A binder for this site on the DUF6036 domain-containing protein from Actinomycetota has to satisfy several kinds of chemistry at once. A helical face mixes hydrophobic side chains with polar and charged ones, loops border it, and a nearby strand offers backbone hydrogen bonds. Covering such a surface strips water from polar groups, a cost that well-placed partners must repay.

The target sequence: MSDGRDLTLSREQIIALLSELGRELDARGVRAQLFVVGGAAMALAYNMRRTTADVDGVFEPKAVVYEAARRVAARHSGLADDWLNDGVKGLLPPGNDREAKVILDVPGVTVSVPSPRYLLALKVQAARIDRDQDDIMFLAREAGAETADDVLAIAEQVIGSSRLLPKAQFLVQEMFAEPGHGGDGRDR

The starting binder, a 124-residue nanobody: QVQLVESGGGMVQPGGSLRLSCAASGFTFNIVAMSWVRRAPGKGPEWVSTIAGDGRLTSYADSVKGRFTISRDNAKNTLYLQMNSLKPEDTALYYCTALIFYEESGIIRVRTYWGQGTQVTVSS

A model of the two together, with the target as the first chain:
């Protein structure tokens, strides 16, 4: 989570900023690959009405993308210099999401988002159930998971046993233990 | 179809002000990022300013920052550019543009639509 307390970005604003980033990179003869996760991935992949404070992911070439992103931020009043960042890199499992899909393809930038299974696993790993409960329930449905055991099996397959801590396991089991406790997707 | 019609250009002395308007139709205006782009004599297009569909995020080229203000009225489907402290180097044909998203095989792509432009001339 970035430090942008009141500024959040809609799906349309994220697409416009990534397109502007692409024009910066294209003018330099660079084509970058972005793998976007978190709230921005939810907004891009599922056209959800949620906003997000920043665009988290991993990207190549890292240095030139960061420089271009700062040039974009300098032109936008109220946009943090690190609106695009790789702060989540240490939380990502080794290896690629083989089911990741390209969601945006503009000059200078190709953007991929994770599969529902991969996003679900990352949400579970974060163990912020009271903040992400609606997302977890939605992604479970998208991934074909019907029970807590289904969700935990997916998370283990993606992030591994060592990253799936007991707190996350307990909270997921609690979420599925009571009908309606996780809400119908309208809460929060 | 998509139509963008600019107006409000004219001749003005250095230090003067003008307000450009762009009437938009043929698309859902309030979700589309809008921009002003200018073309000075003998030069290629130069991006001036962009405003998000909801009006909350704006951006400006360094050359106009502090002098120009972009705004929109989503009830009237109209984009504006308030130009203050005009300089001779601001002389250009000013275009209204719309950045319209569409999906092709599950991939979001963008297309930019352009108006015909309105002339701004700053001279003594």
């Amino acid at each position: 989570m970035s430090d942008g307390r009141d500024l959040t970005l809609s799906r349309e604003q994220i697409i416009a900023l990534l397109s502007e980033l692409g024009r910066e990179l294209d003018a330099r003869g660079v084509r970058a690959q972005l793998f976007v996760v978190g709230g921005a991935a939810m907004a891009l992949a599922y056209n959800m009405r949620r906003t997000t404070a920043d665009v988290d992911g991993v990207f190549e070439p890292k240095a030139v993308v960061y420089e271009a992103a700062r040039r974009v931020a300098a032109r936008h009043s109220g946009l943090a210099d690190d609106w695009l960042n790789d702060g989540v890199k240490g939380l990502l499992p080794p290896g690629n999401d083989r089911e990741a899909k390209v969601i945006l393809d503009v000059p200078g930038v190709t953007v991929s988002v994770p599969s529902p299974r991969y996003l679900l696993a990352l949400k579970v790993q974060a163990a912020r159930i009271d903040r992400d409960q609606d997302d977890i329930m939605f992604l479970a449905r998208e991934a074909g998971a019907e029970t807590a055991d289904d969700v935990l099996a997916i998370a283990e397959q993606v992030i591994g046993s060592s990253r799936l801590l007991p707190k996350a396991q307990f909270l997921v089991q609690e979420m599925f233990a009571e009908p309606g406790h996780g809400g119908d997707g309208r809460d929060r | 179809q998509v139509q963008l019609v600019e107006s409000g250009g004219g001749m003005v002395q250095p230090g003067g002000s003008l307000r450009l308007s762009c009437a938009a139709s043929g698309f859902t205006f309030n979700i589309v990022a809008m921009s002003w782009v200018r073309r000075a004599p003998g030069k290629g297009p130069e991006w001036v300013s962009t405003i998000a569909g909801d009006g909350r995020l704006t951006s400006y080229a360094d050359s106009v920052k502090g002098r120009f203000t972009i705004s929109r009225d989503n009830a009237k489907n109209t984009l504006y550019l308030q130009m203050n402290s005009l300089k001779p180097e601001d002389t250009a044909l000013y275009y209204c543009t719309a950045l319209i998203f569409y999906e092709e095989s599950g991939i979001i792509r963008v297309r930019t639509y352009w108006g015909q432009g309105t002339q701004v001339t700053v001279s003594s």

All structures and binding outcomes here come from computation, not measurement. Residues are numbered sequentially along each chain, without an antibody numbering scheme.

At the start, the binder's CDR2 loop lies against target Q13, L17, R75 and H76, and framework residues W47 and Y60 also meet R75. CDR3 spans helix and strand: binder I108 forms backbone hydrogen bonds with target I103 and D105, and binder R109 makes a salt bridge to D105. This design is the first running best.

## Round 1: S59->K + F101->Y

Binder S59, in CDR2, rests against target R75 and H76, while F101, in CDR3, touches target E12 and I15. S59->K + F101->Y is predicted to weaken binding to the target.

The variant has no reliable modelled placement. A lysine could be repelled by R75, or the tyrosine hydroxyl could fit poorly, but the two effects cannot be separated here. Neither edit is kept.

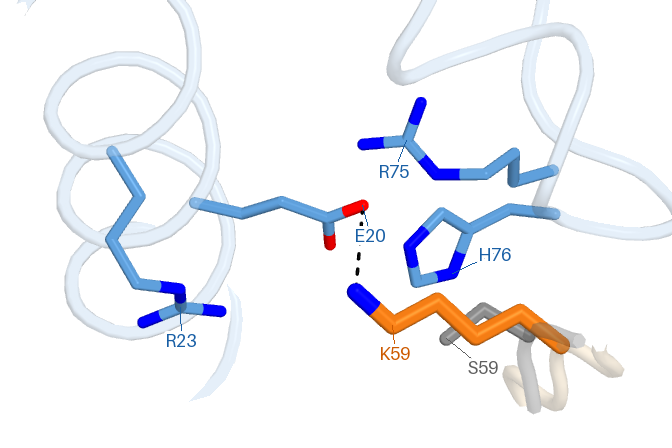
S59->K near target R75 and H76, with the old side chain in gray, the new one in orange and target residues in blue. The close-ups each come from a single predicted structure, whose polar contacts are dashed; the text follows the consensus of the predictions, so the two can differ.

## Round 2: L57->I

Binder L57, in CDR2, lies against target L17 and H76. If the binder undergoes L57->I, its complex with the target is expected to form less readily.

The new contacts are uncertain. Isoleucine has leucine's size and greasiness but branches nearer the backbone, which suggests that shape matters here. Leucine stays.

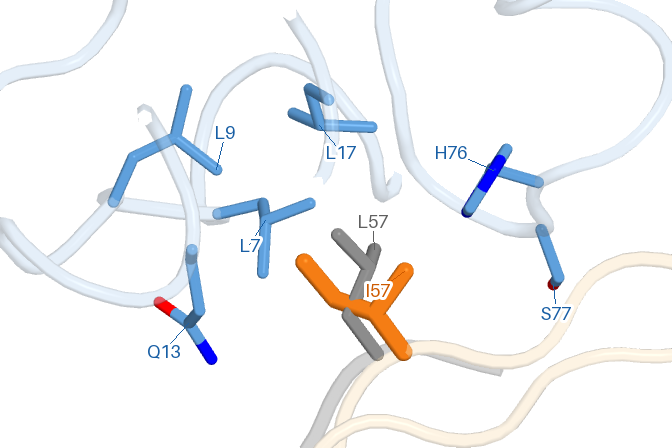
L57->I among target L7, L9, Q13, L17 and H76.

## Round 3: L57->T

The same binder leucine, beside target L17 and H76, now becomes threonine. The prediction flags L57->T as probably looser than the running best.

No dependable structure emerges. Threonine is shorter and partly polar, so it plausibly covers less of the hydrophobic surface. The edit is dropped.

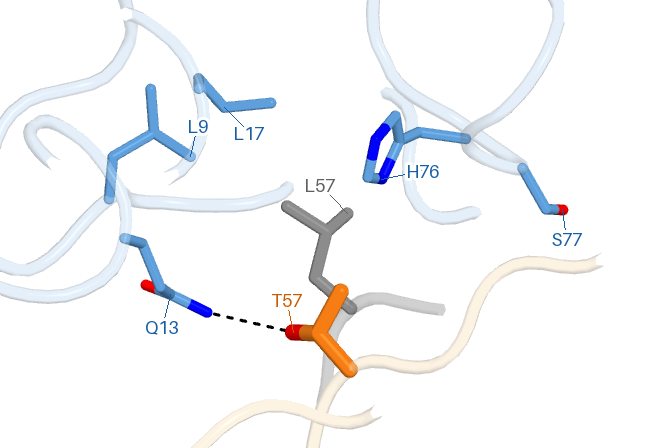
L57->T beside target L9, Q13, L17 and H76.

## Round 4: V110->R

Binder V110, in CDR3, touches V106 on the target strand. What V110->R produces is much weaker predicted binding.

The complex cannot be modelled with confidence. A long, charged side chain probably suits this small hydrophobic contact badly, and may disturb the backbone pairing nearby. Valine is retained.

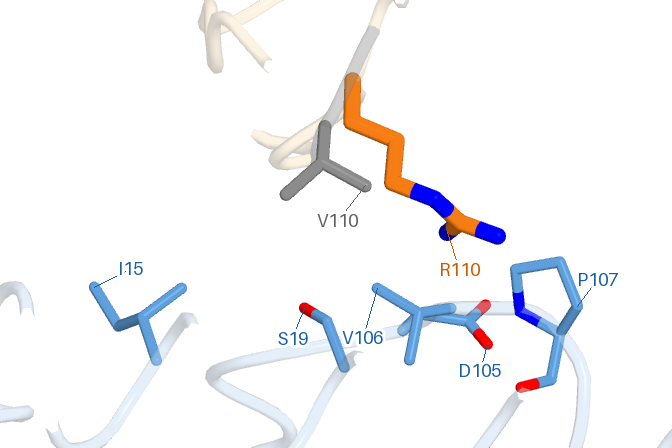
V110->R laid onto the earlier design's pose, near target I15, S19, D105, V106 and P107.

## Round 5: L57->S

Serine replaces the binder leucine that meets target L17 and H76. L57->S weakens computed binding to the target.

Again the placement is unresolved. With isoleucine, threonine and serine all falling short, the likely requirement is leucine's combination of reach, shape and hydrophobicity. The starting design remains the running best.

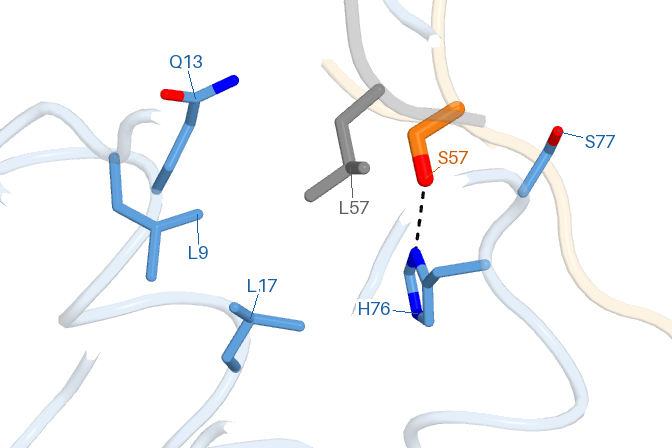
L57->S with target L9, Q13, L17, H76 and S77.

## Round 6: L99->E

Binder L99, in CDR3, sits against A16 on the target helix. With L99->E, the complex is predicted to form far more readily.

E99 makes a salt bridge with target R23. Elsewhere, binder F101 leaves target E12 and gains S19, binder I107 reaches target D105, and binder D54 loses its hydrogen bond to target Q13. The charge pair is the likeliest source of the gain, apparently worth more than a hydrophobic touch on a small alanine. This variant becomes the running best.

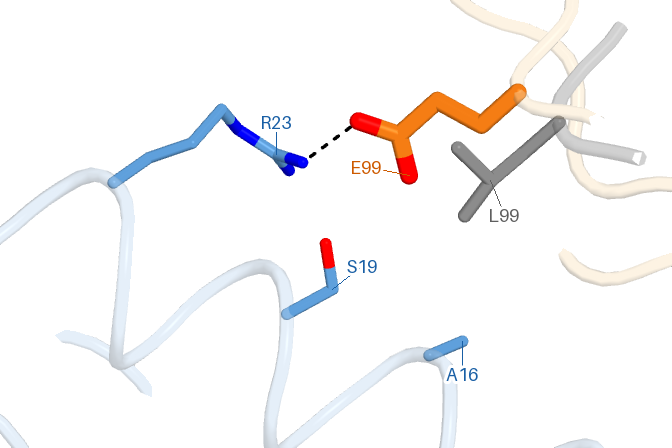
L99->E facing target A16, S19 and R23.

## Round 7: F101->Y

Binder F101 now lies across target I15, A16 and S19. F101->Y, this time alone, is modelled as probably looser than the running best.

Tyrosine keeps I15 and S19 but loses A16. Its hydroxyl may shift the ring or be costly to bury without a partner. Phenylalanine stays.

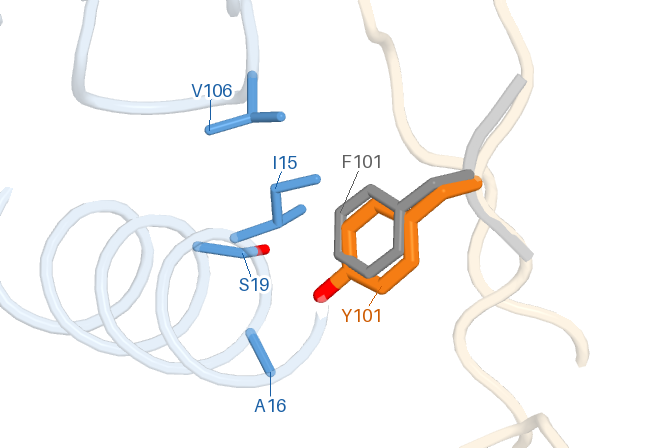
F101->Y beside target I15, A16, S19 and V106.

## Round 8: E99->V

Binder E99 holds the salt bridge to target R23. What E99->V produces, in the prediction, is far weaker binding.

No trustworthy arrangement is found, but valine has no charge to offer arginine. Both hydrophobic residues seen here fare much worse than glutamate, which supports the charge-pair explanation. E99 is kept.

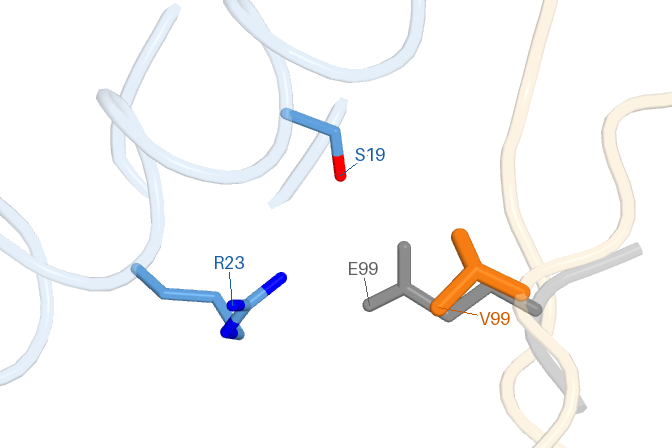
E99->V opposite target S19 and R23.

## Round 9: I107->F + V110->H

Along the strand, binder I107 contacts target V102, L104 and D105, and binder V110 contacts target V106. I107->F + V110->H greatly weakens predicted binding.

Where this variant would sit is unclear. Rigid rings may crowd a closely paired stretch of backbone, though neither edit can be blamed alone. Both are discarded.

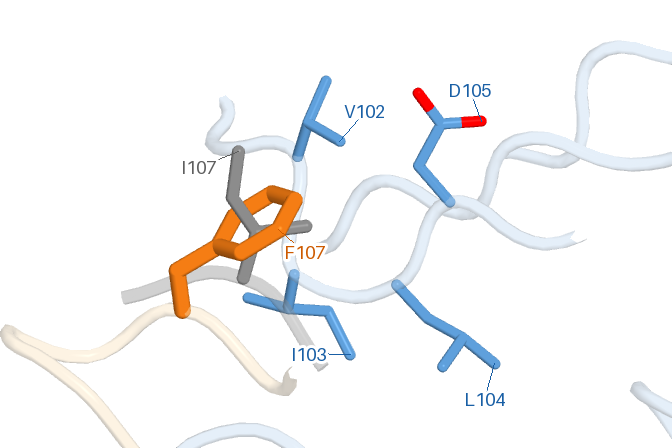
I107->F alongside target V102, I103, L104 and D105.

## Round 10: S59->N + I107->L

Binder S59 touches target R75 and H76, while binder I107 lies over target V102, L104 and D105. If the binder undergoes S59->N + I107->L, the complex is expected to form much less readily.

There is no firm structure to inspect. Asparagine adds bulk, and leucine gives up the beta branching that favors an extended backbone. Either change, or both, could be responsible. The running best is unchanged.

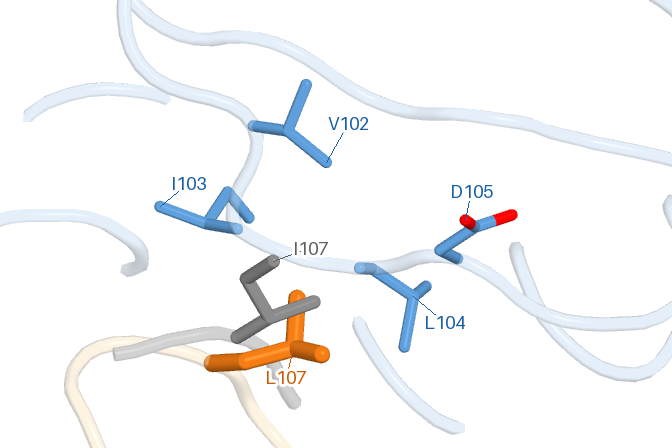
I107->L next to target V102, I103, L104 and D105.

## Round 11: F101->L

The ring of binder F101 covers target I15, A16 and S19. The computation flags F101->L as probably much looser than the running best.

The leucine variant cannot be placed reliably. Tyrosine costs less than leucine on the same background, suggesting that a broad, flat ring supplies something that hydrophobicity alone does not. F101 remains.

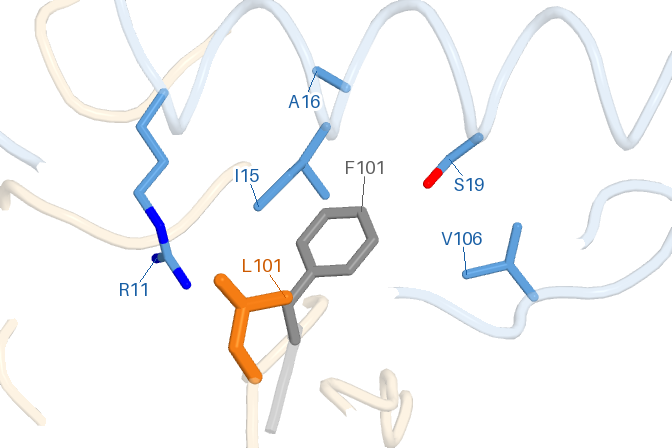
F101->L among target R11, I15, A16, S19 and V106.

## Round 12: G53->D + T112->P

Neither binder G53, in CDR2, nor T112, in CDR3, has a consistent contact with the target. What G53->D + T112->P produces is tighter predicted binding.

D53 hydrogen-bonds to target Q13, despite lying near the like charge of target E12, while P112 makes no lasting contact. Further hydrogen bonds appear from binder D54 to target Q13, binder R56 to the backbone of target T8, and binder E99 to target S19.

This polar network plausibly outweighs the repulsion. Proline might also help by stiffening CDR3, so the credit belongs to the pair. Both edits join E99 in the running best.

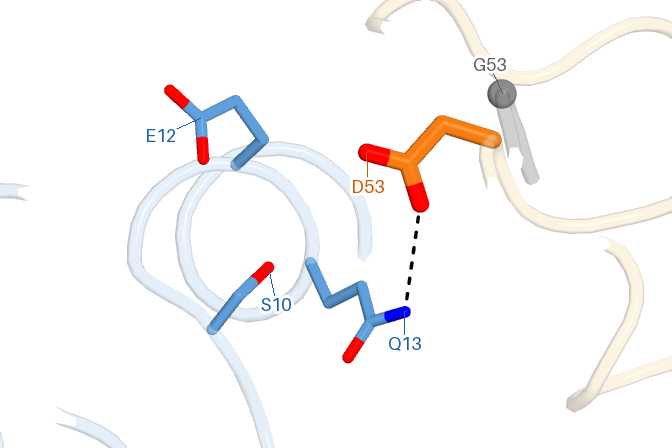
G53->D near target S10, E12 and Q13.

## Round 13: I100->E

Binder I100 sits between E99 and F101 without steadily touching the target. I100->E weakens modelled binding.

Glutamate finds no target partner either. Binder D53 loses its hydrogen bond to target Q13, while binder K65 gains one to the backbone of target A74. These distant changes do not clearly explain the result, and an indirect effect on loop shape is possible. I100 stays.

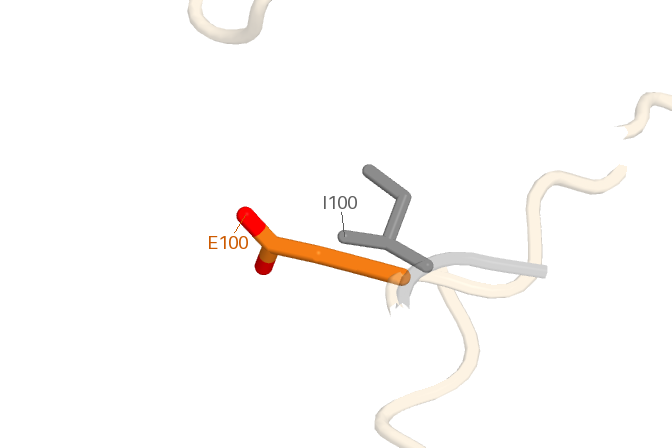
I100->E, with no target residue close enough to be drawn.

## Round 14: D54->M

Binder D54, in CDR2, hydrogen-bonds to target Q13. After D54->M, the complex is predicted to form less readily.

Methionine makes no persistent contact. Also lost are the hydrogen bonds from binder D53 and R56 to target Q13 and T8, and the contact of binder S59 with target H76. The aspartate seems to help hold CDR2 in position, and it is retained.

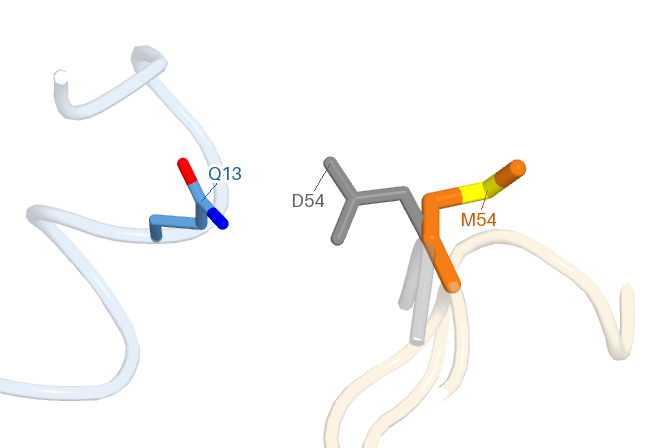
D54->M beside target Q13.

## Round 15: A52->L

Binder A52, in CDR2, only grazes target Q13. The prediction marks A52->L as probably tighter than the running best.

Leucine settles against target Q13, L17 and H76, and binder I31, in CDR1, now meets target E12. The larger side chain likely fills space that alanine leaves empty. The edit is carried forward.

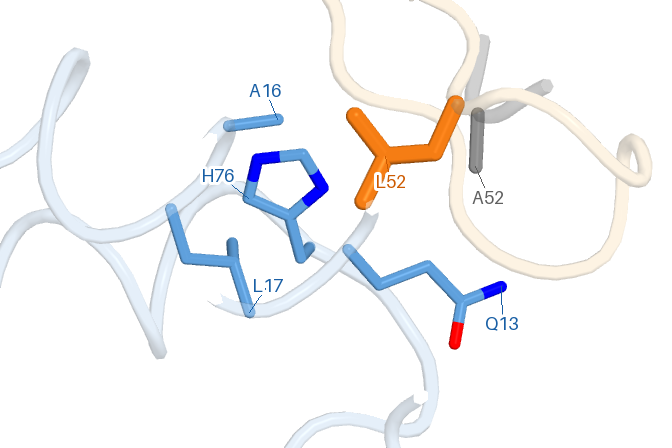
A52->L among target Q13, A16, L17 and H76.

## What this target wants

The best design overall carries A52->L + G53->D + L99->E + T112->P. It is predicted to bind far better than the start, and its interface is modelled with confidence.

Its sequence: QVQLVESGGGMVQPGGSLRLSCAASGFTFNIVAMSWVRRAPGKGPEWVSTILDDGRLTSYADSVKGRFTISRDNAKNTLYLQMNSLKPEDTALYYCTAEIFYEESGIIRVRPYWGQGTQVTVSS

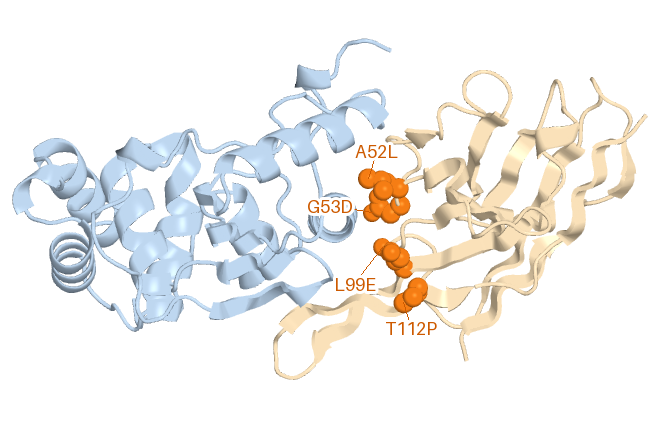
The whole final complex, with the target in pale blue, the binder in pale orange and side chains that differ from the start as orange spheres.

On the helix, the predictions favor glutamate at binder position 99, paired with target R23 and hydrogen-bonded to S19, and phenylalanine at 101, spread over target I15, A16 and S19. They disfavor a hydrophobic residue at 99, and either removing the ring or adding a hydroxyl at 101.

Along the target strand, they favor keeping the binder's beta-branched, hydrophobic I107 and V110. Arginine at 110 is strongly disfavored, whereas the evidence for 107 comes only from paired edits. Between them, binder I108 supplies backbone pairing and R109 a salt bridge to target D105, though neither is tested by an edit.

In CDR2, they favor leucine at 52, against target Q13, L17 and H76, and leucine at 57, which in the final complex contacts target L7, G78 and L79. Smaller polar or beta-branched residues at 57 fare worse. Binder D53 and D54 give target Q13 its polar partners, although D53 is only seen together with P112, and methionine is a poor substitute at 54. Small S59 remains beside target R75 and H76, with larger replacements losing in paired edits.

Overall, the predictions favor closely fitted hydrophobic side chains bordered by acidic ones, with each acid placed where it can reach a partner on the target.